# Side-chain changes in a minibinder directed at a Vibrio hepatarius N-acetyltransferase domain

The starting design was a helical minibinder of 76 residues for which no position on the target could be predicted with confidence. Its target was an N-acetyltransferase domain-containing protein from Vibrio hepatarius, of which the sequence below may represent a single domain. Binding was never measured, and all structures and effects described here were computed.

Target sequence: MKVALMNIKDSEMEVVFSVTKVALFPYVDAVFGWDDNFQRARLANDYDLNWYFWIYQGRERVGLVCYKHVTTRLHLHLLIIFPEFQGRGIGAQVMDLLKQEAIDASRQMMTLSSFIANSEAIRFYTDLGYVIEESDKDFYHLTLAIEDA

Starting design: MSKKEEIKKKLRRLLGILNSFLKMDEDEYDFKERFSVRRFFQSIVEEVREDEDPDEELKELLRQVYYLMMRIFFPF

Each variant was made from, and compared with, the best design available at that point, termed the parent. All changes were in the binder.

## 1. p.Phe35Arg

Applied to the starting design, p.Phe35Arg was predicted to be detrimental to binding. The change replaced an aromatic ring in the second helix with a flexible, positively charged side chain. Neither design could be placed reliably on the target, so contacts offered no explanation, and Phe35 was retained.

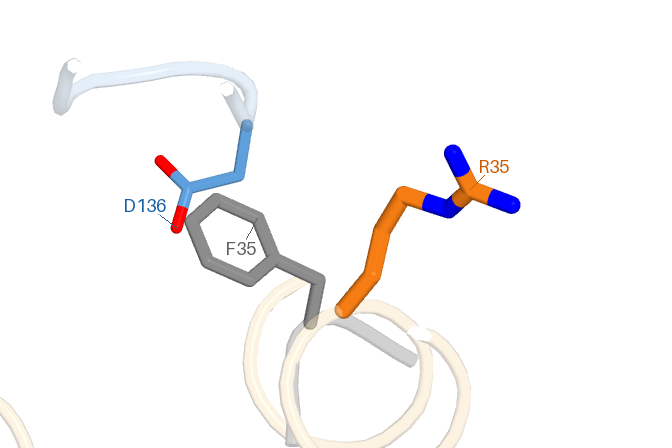
The p.Phe35Arg change near target Asp136, with the parent laid onto the variant's pose; in all close-ups the old side chain is gray, the new one orange and target residues blue. Only one of the repeated predictions is pictured each time, with dashes for its possible hydrogen bonds; some don't hold up in repeat predictions, and the text doesn't count them.

## 2. p.Met70Gln

With p.Met70Gln, the binder was predicted to hold the target more tightly. Whereas the parent had no dependable pose, the variant settled with Gln70, in the third helix, against target Phe32 and Phe38. Glutamine is similar in length to methionine but ends in a polar amide, and may have suited a site that was only partly hydrophobic. This variant became the parent.

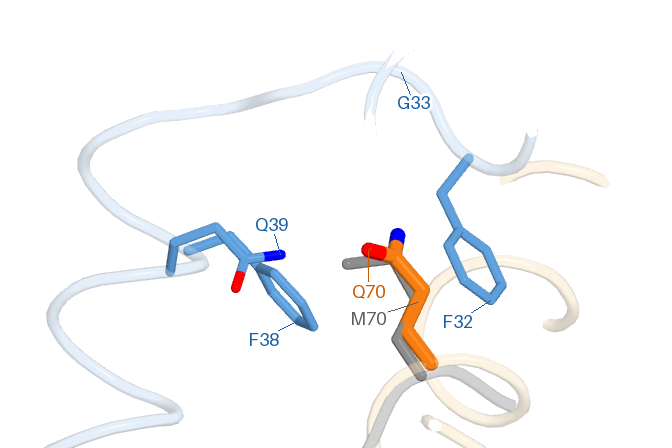
The p.Met70Gln change with target Phe32, Gly33, Phe38 and Gln39.

## 3. p.Phe41Tyr, p.Tyr66Ser and p.Tyr67His

When p.Phe41Tyr, p.Tyr66Ser and p.Tyr67His were introduced together, predicted affinity increased. In the second helix, Phe41 had made no consistent contact, whereas Tyr41 rested on target Phe32. In the third helix, Tyr66 had grazed target Val31 and the smaller Ser66 grazed target Phe32, while His67 preserved the packing of Tyr67 on target Phe38.

Elsewhere, binder Phe74 left target Val28 and Arg42 for Phe139, binder Arg71 gained packing on target Arg42, and binder Arg34 approached the like-charged target Arg73. A better fit around the target's aromatic rings was a plausible explanation, although no single change could be credited. All three were carried forward.

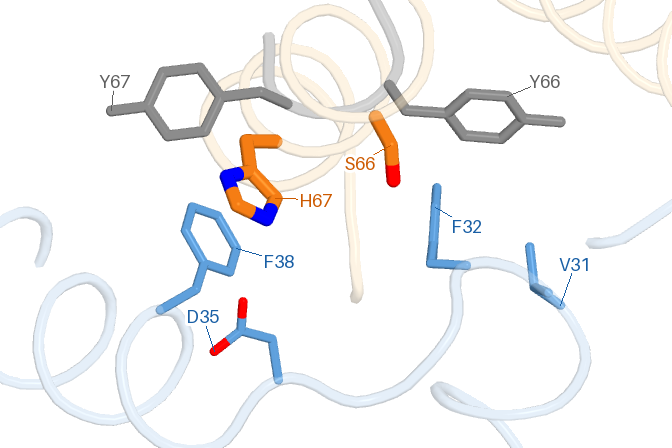
The p.Tyr67His and p.Tyr66Ser changes with target Val31, Phe32, Asp35 and Phe38.

## 4. p.Gln70Phe

The change p.Gln70Phe was predicted to be highly detrimental to binding. In the parent, Gln70 lay against target Phe32 and Phe38 and now also formed a hydrogen bond with target Gln39. With Phe70, the model no longer placed the binder with confidence. Despite the aromatic neighbours, a bulky ring unable to make that bond appeared to fit poorly, and Gln70 was kept.

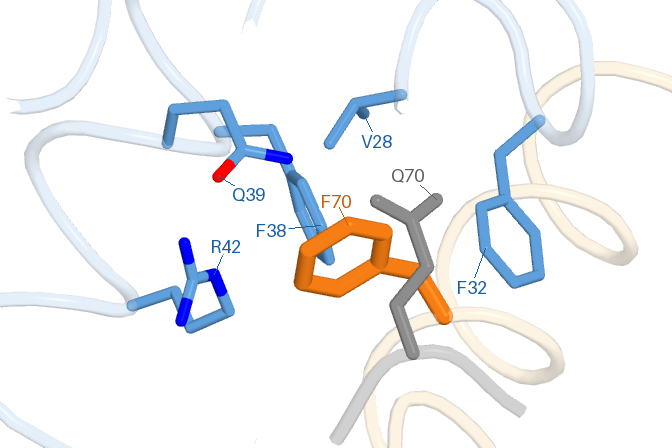
The p.Gln70Phe change with target Val28, Phe32, Phe38, Gln39 and Arg42.

## 5. p.Gln42Pro, p.Arg71Ala and p.Phe76Met

Carrying p.Gln42Pro, p.Arg71Ala and p.Phe76Met, the binder was expected to bind far more loosely. In the parent, Gln42 of the second helix hydrogen-bonded to target Asp136 and Asp138 and packed against Asp136 and Lys137. Binder Arg71, in the third helix, lay along target Phe38, Arg42 and Asp46, forming a salt bridge with the last. The binder's terminal Phe76 contacted target Leu24, Tyr47, His77 and Leu78.

The variant had no reliable pose. Proline tends to disrupt helices, alanine cannot form a salt bridge and methionine lacks a ring, so any of the changes might have contributed. None was adopted.

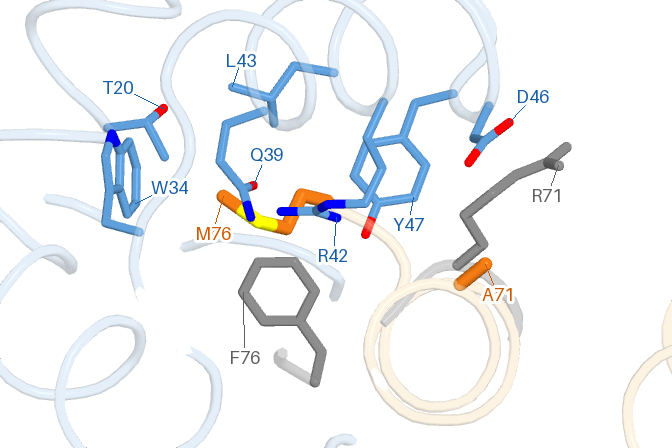
The p.Phe76Met and p.Arg71Ala changes, laid onto the parent's pose, with target residues including Arg42, Leu43, Asp46 and Tyr47.

## 6. p.Glu26Asp, p.Arg71Ala and p.Phe74Val

On combining p.Glu26Asp, p.Arg71Ala and p.Phe74Val, affinity was predicted to decrease. Glu26, in the loop before the second helix, had formed salt bridges with target Lys68 and Arg73; the shorter Asp26 kept only the former and touched target Val70. Ala71 merely brushed target Arg42 and Asp46, losing the salt bridge and the packing on Phe38. Val74 still met target Phe32 and Phe139, though with a smaller side chain, and binder Pro75 gained contact with Phe139.

Lost charge pairing and reduced packing could both have mattered, but their effects could not be separated. The parent was retained.

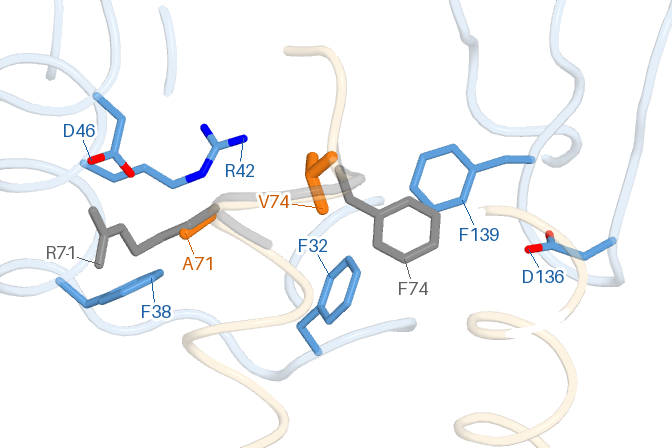
The p.Phe74Val and p.Arg71Ala changes with target Phe32, Phe38, Arg42, Asp46, Asp136 and Phe139.

## 7. p.Pro75Gly

In this binder, p.Pro75Gly was predicted to be highly beneficial. Pro75, at the end of the third helix, had only lightly touched target Arg42, Tyr47 and Ser113, whereas the backbone of Gly75 hydrogen-bonded to target Lys68. Binder Tyr29 also came to pack on target Arg73 and His141, with a hydrogen bond to the histidine.

Binder Glu26 lost its salt bridge to target Arg73, but binder Arg34 was relieved of its unfavourable proximity to that same residue. Binder Phe74 left target Phe139. Replacing a rigid proline with a flexible glycine probably allowed the end of the chain, and with it the wider interface, to seat better. The variant became the parent.

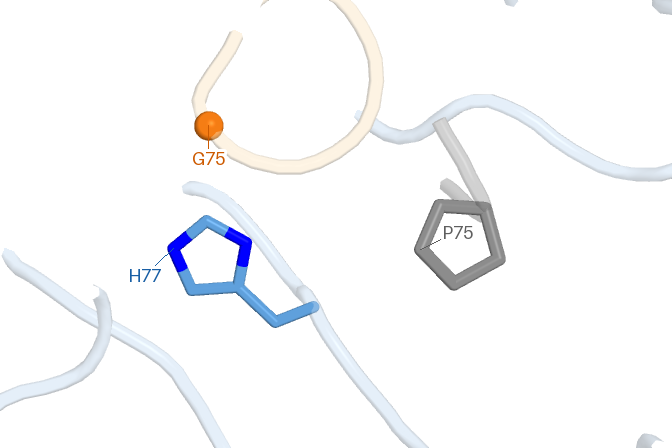
The p.Pro75Gly change near target His77, with the parent laid onto the variant's pose.

## 8. p.Arg38Asn

With p.Arg38Asn, modelled binding was looser. Arg38, in the second helix, had formed salt bridges with target Asp136 and Asp138 and packed on Asp136 and Phe139. The short, neutral Asn38 offered only a hydrogen bond to Asp136.

The pose also shifted. Binder Tyr29 lost target Arg73 and His141, binder Glu26 and Arg34 returned to the vicinity of target Arg73, and binder Asp27 packed on target Thr71. The target's acidic loop appeared to favour a long, positive partner, and Arg38 was kept.

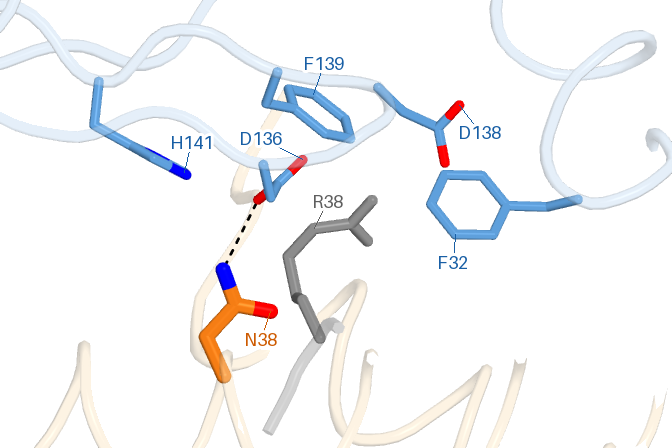
The p.Arg38Asn change with target Phe32, Asp136, Asp138, Phe139 and His141.

## 9. p.Asp27Glu

Following p.Asp27Glu, predicted affinity stayed about the same. Both acidic side chains hydrogen-bonded to target Thr71, and binder Phe74 regained contact with target Phe139. The binder's loop presumably had enough freedom to absorb the extra methylene group. The parent was unchanged.

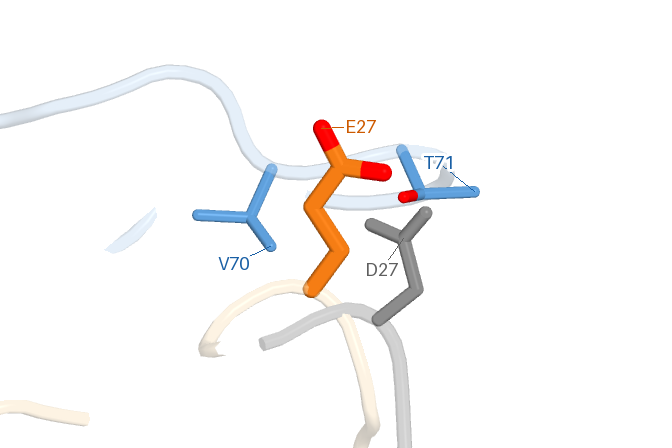
The p.Asp27Glu change with target Val70 and Thr71.

## 10. p.Phe31Met

Applied to the same parent, p.Phe31Met was predicted to be roughly neutral for binding. Phe31, in the second helix, had packed on target Glu133, Glu134 and His141, and Met31 maintained contact with Glu134 and His141. Binder Tyr29 lost its interactions with target Arg73 and His141 at no evident cost, which the contacts did not explain. A sizeable nonpolar side chain seemed sufficient at position 31, but the change was not carried forward.

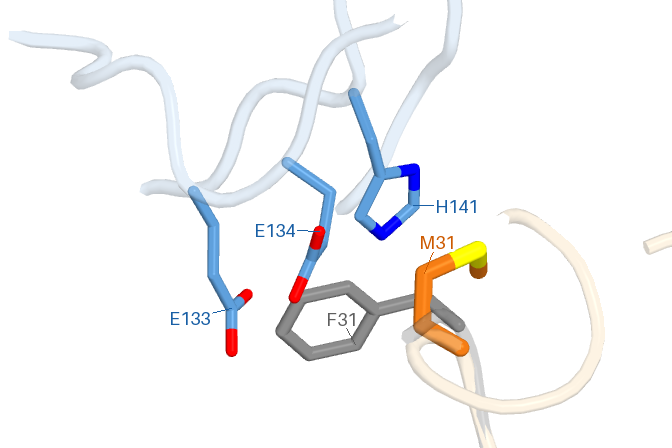
The p.Phe31Met change with target Glu133, Glu134 and His141.

## 11. p.Phe31Gln

Bearing p.Phe31Gln, the binder was expected to bind much more loosely. Gln31 made no lasting contact in place of those of Phe31, and the pose moved. Binder Tyr29 again lost target Arg73 and His141, while binder Glu26 paired with target Arg73, and binder Arg38 paired with target Glu134 and packed on His141.

Since the similarly sized methionine had been tolerated, polarity was the likely problem. Even beside glutamates, this position seemed to need a nonpolar surface, and Phe31 was retained.

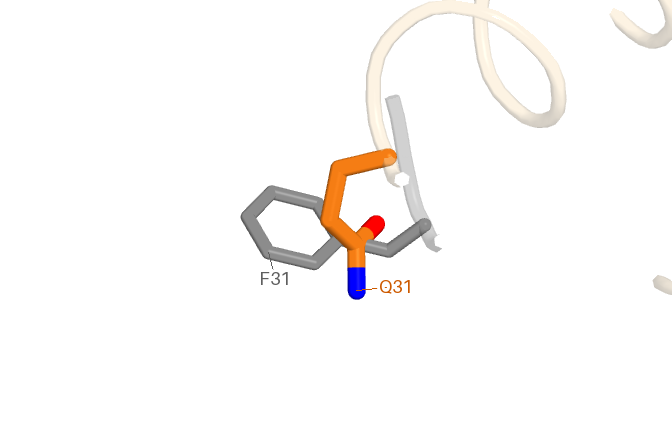
The p.Phe31Gln change, with the parent laid onto the variant's pose and no target residue near enough to be drawn.

## 12. p.Phe73Trp

With p.Phe73Trp in the third helix, affinity was predicted to increase. Trp73 packed on target Ser113 and Phe139, as Phe73 had done, and the neighbouring binder Phe74 gained contact with Phe139. That gain had also accompanied the neutral p.Asp27Glu, so fuller coverage of the same surface by the larger indole ring was the more plausible cause. This variant became the parent.

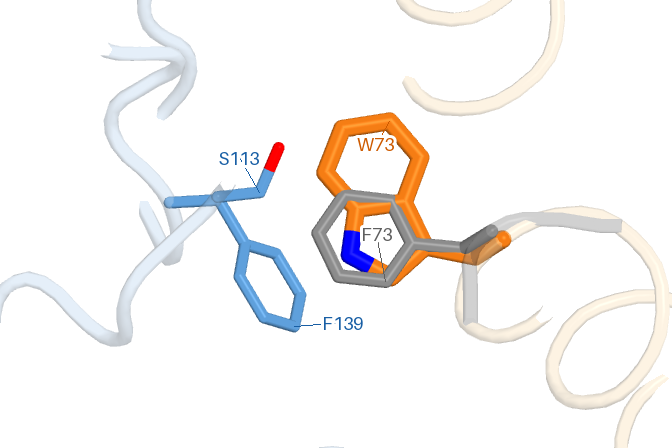
The p.Phe73Trp change with target Ser113 and Phe139.

## 13. p.Phe76Leu

The change p.Phe76Leu was predicted to be detrimental to binding. In this parent, the terminal Phe76 lay on target His141 and its backbone hydrogen-bonded to target Arg73. Leu76 lost the packing, and its backbone bonded to target Lys68 instead. A branched aliphatic group was apparently a poorer partner for the histidine than a flat ring, and Phe76 was kept.

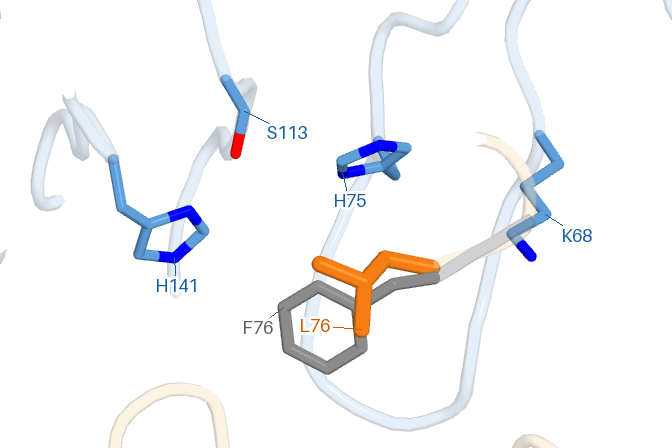
The p.Phe76Leu change with target Lys68, His75, Ser113 and His141.

## 14. p.Arg38Asn in the Trp73 background

Introduced into the parent carrying Trp73, p.Arg38Asn again gave looser predicted binding. Asn38 preserved the packing on target Phe139, but exchanged the salt bridges to target Asp136 and Asp138 for a hydrogen bond to Asp136. Binder Phe74 also lost target Phe139. The salt bridges disappeared in both backgrounds, supporting the inference that charge mattered here, and Arg38 remained.

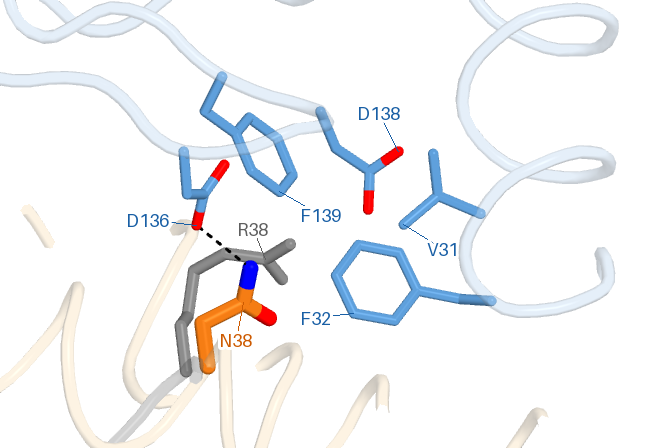
The p.Arg38Asn change with target Val31, Phe32, Asp136, Asp138 and Phe139.

## 15. p.Gln70Leu

After p.Gln70Leu, computed affinity fell sharply. Leu70 still packed on target Phe32 and Phe38 but could not hydrogen-bond to Gln39. Binder Tyr41 lost target Phe32, and binder Phe74 lost both its packing on target Phe115 and its backbone bond to target His77. A new bond from binder Asp27 to the backbone of target Thr71 did not appear to compensate.

Methionine, phenylalanine and leucine had all fared worse than glutamine, suggesting that its polar amide helped to position the third helix. Gln70 was retained.

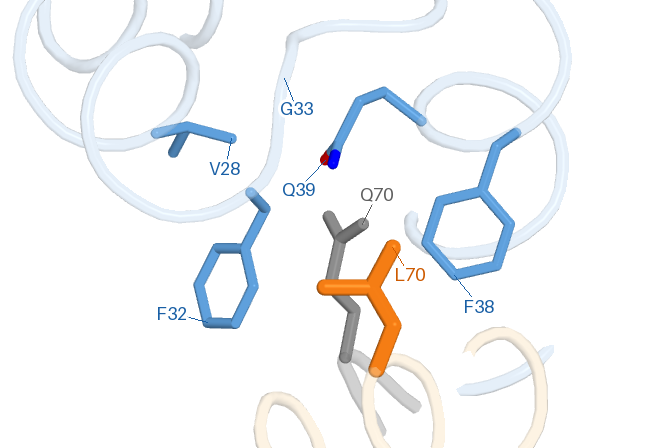
The p.Gln70Leu change with target Val28, Phe32, Gly33, Phe38 and Gln39.

## 16. p.Tyr29Glu

In this parent, p.Tyr29Glu was predicted to be highly detrimental to binding. The loop residue Tyr29 had packed on target Arg73, Met109, Thr111 and His141 and hydrogen-bonded to His141, whereas Glu29 made only a salt bridge with Arg73. Binder Phe31 also lost target Glu133 and Glu134, and binder Phe76 lost target His141.

Some of the tyrosine's contacts had been lost without penalty in p.Phe31Met, so the larger effect here probably reflected removal of the ring together with the loosening of neighbouring packing. The change was not adopted.

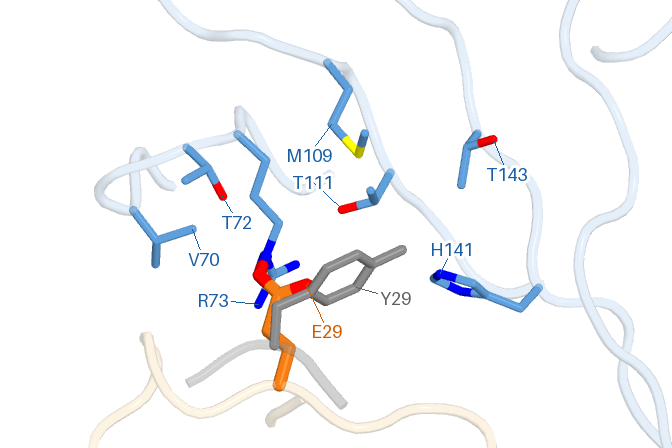
The p.Tyr29Glu change with target residues including Arg73, Met109, Thr111 and His141.

## The resulting design and the preferences of the target

The best design overall was variant 12, which carried p.Phe41Tyr, p.Tyr66Ser, p.Tyr67His, p.Met70Gln, p.Phe73Trp and p.Pro75Gly. It was predicted to bind far better than the starting design, through a confidently modelled interface.

Final design: MSKKEEIKKKLRRLLGILNSFLKMDEDEYDFKERFSVRRFYQSIVEEVREDEDPDEELKELLRQVSHLMQRIWFGF

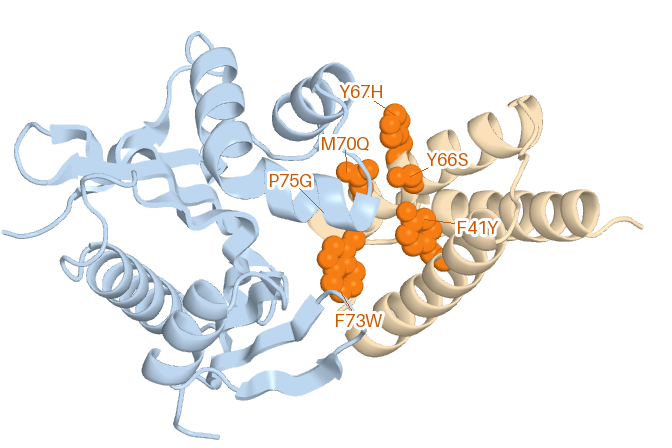
The final complex, with the target in pale blue, the binder in pale orange and side chains that differ from the starting design as orange spheres.

Along the target's strands, the predictions favoured large, mostly aromatic binder side chains: Tyr29, Phe31 (or methionine) and Phe76 around target His141, and tryptophan at position 73 against target Ser113 and Phe139. Binder Phe35 and Phe74 also packed on target Phe139. At target Phe32 and Phe38, the preferred residue was glutamine at binder position 70, which combined packing with a hydrogen bond to target Gln39 and was flanked by binder Tyr41, Ser66 and His67. Glycine was favoured over proline at position 75, where the backbone bonded to target Lys68.

Complementary polar residues completed the modelled interface. Binder Arg38 and Gln42 engaged target Asp136 and Asp138, binder Lys32 and Arg39 paired with target Glu134, binder Arg71 with target Asp46, and binder Glu26 with target Lys68. Either acidic residue served at position 27, opposite target Thr71. Of these polar positions, only 27 and 38 were changed in isolation. The predictions argued against hydrophobic replacements for Gln70, a short neutral side chain at 38, glutamine at 31, glutamate at 29 and leucine in place of the terminal ring.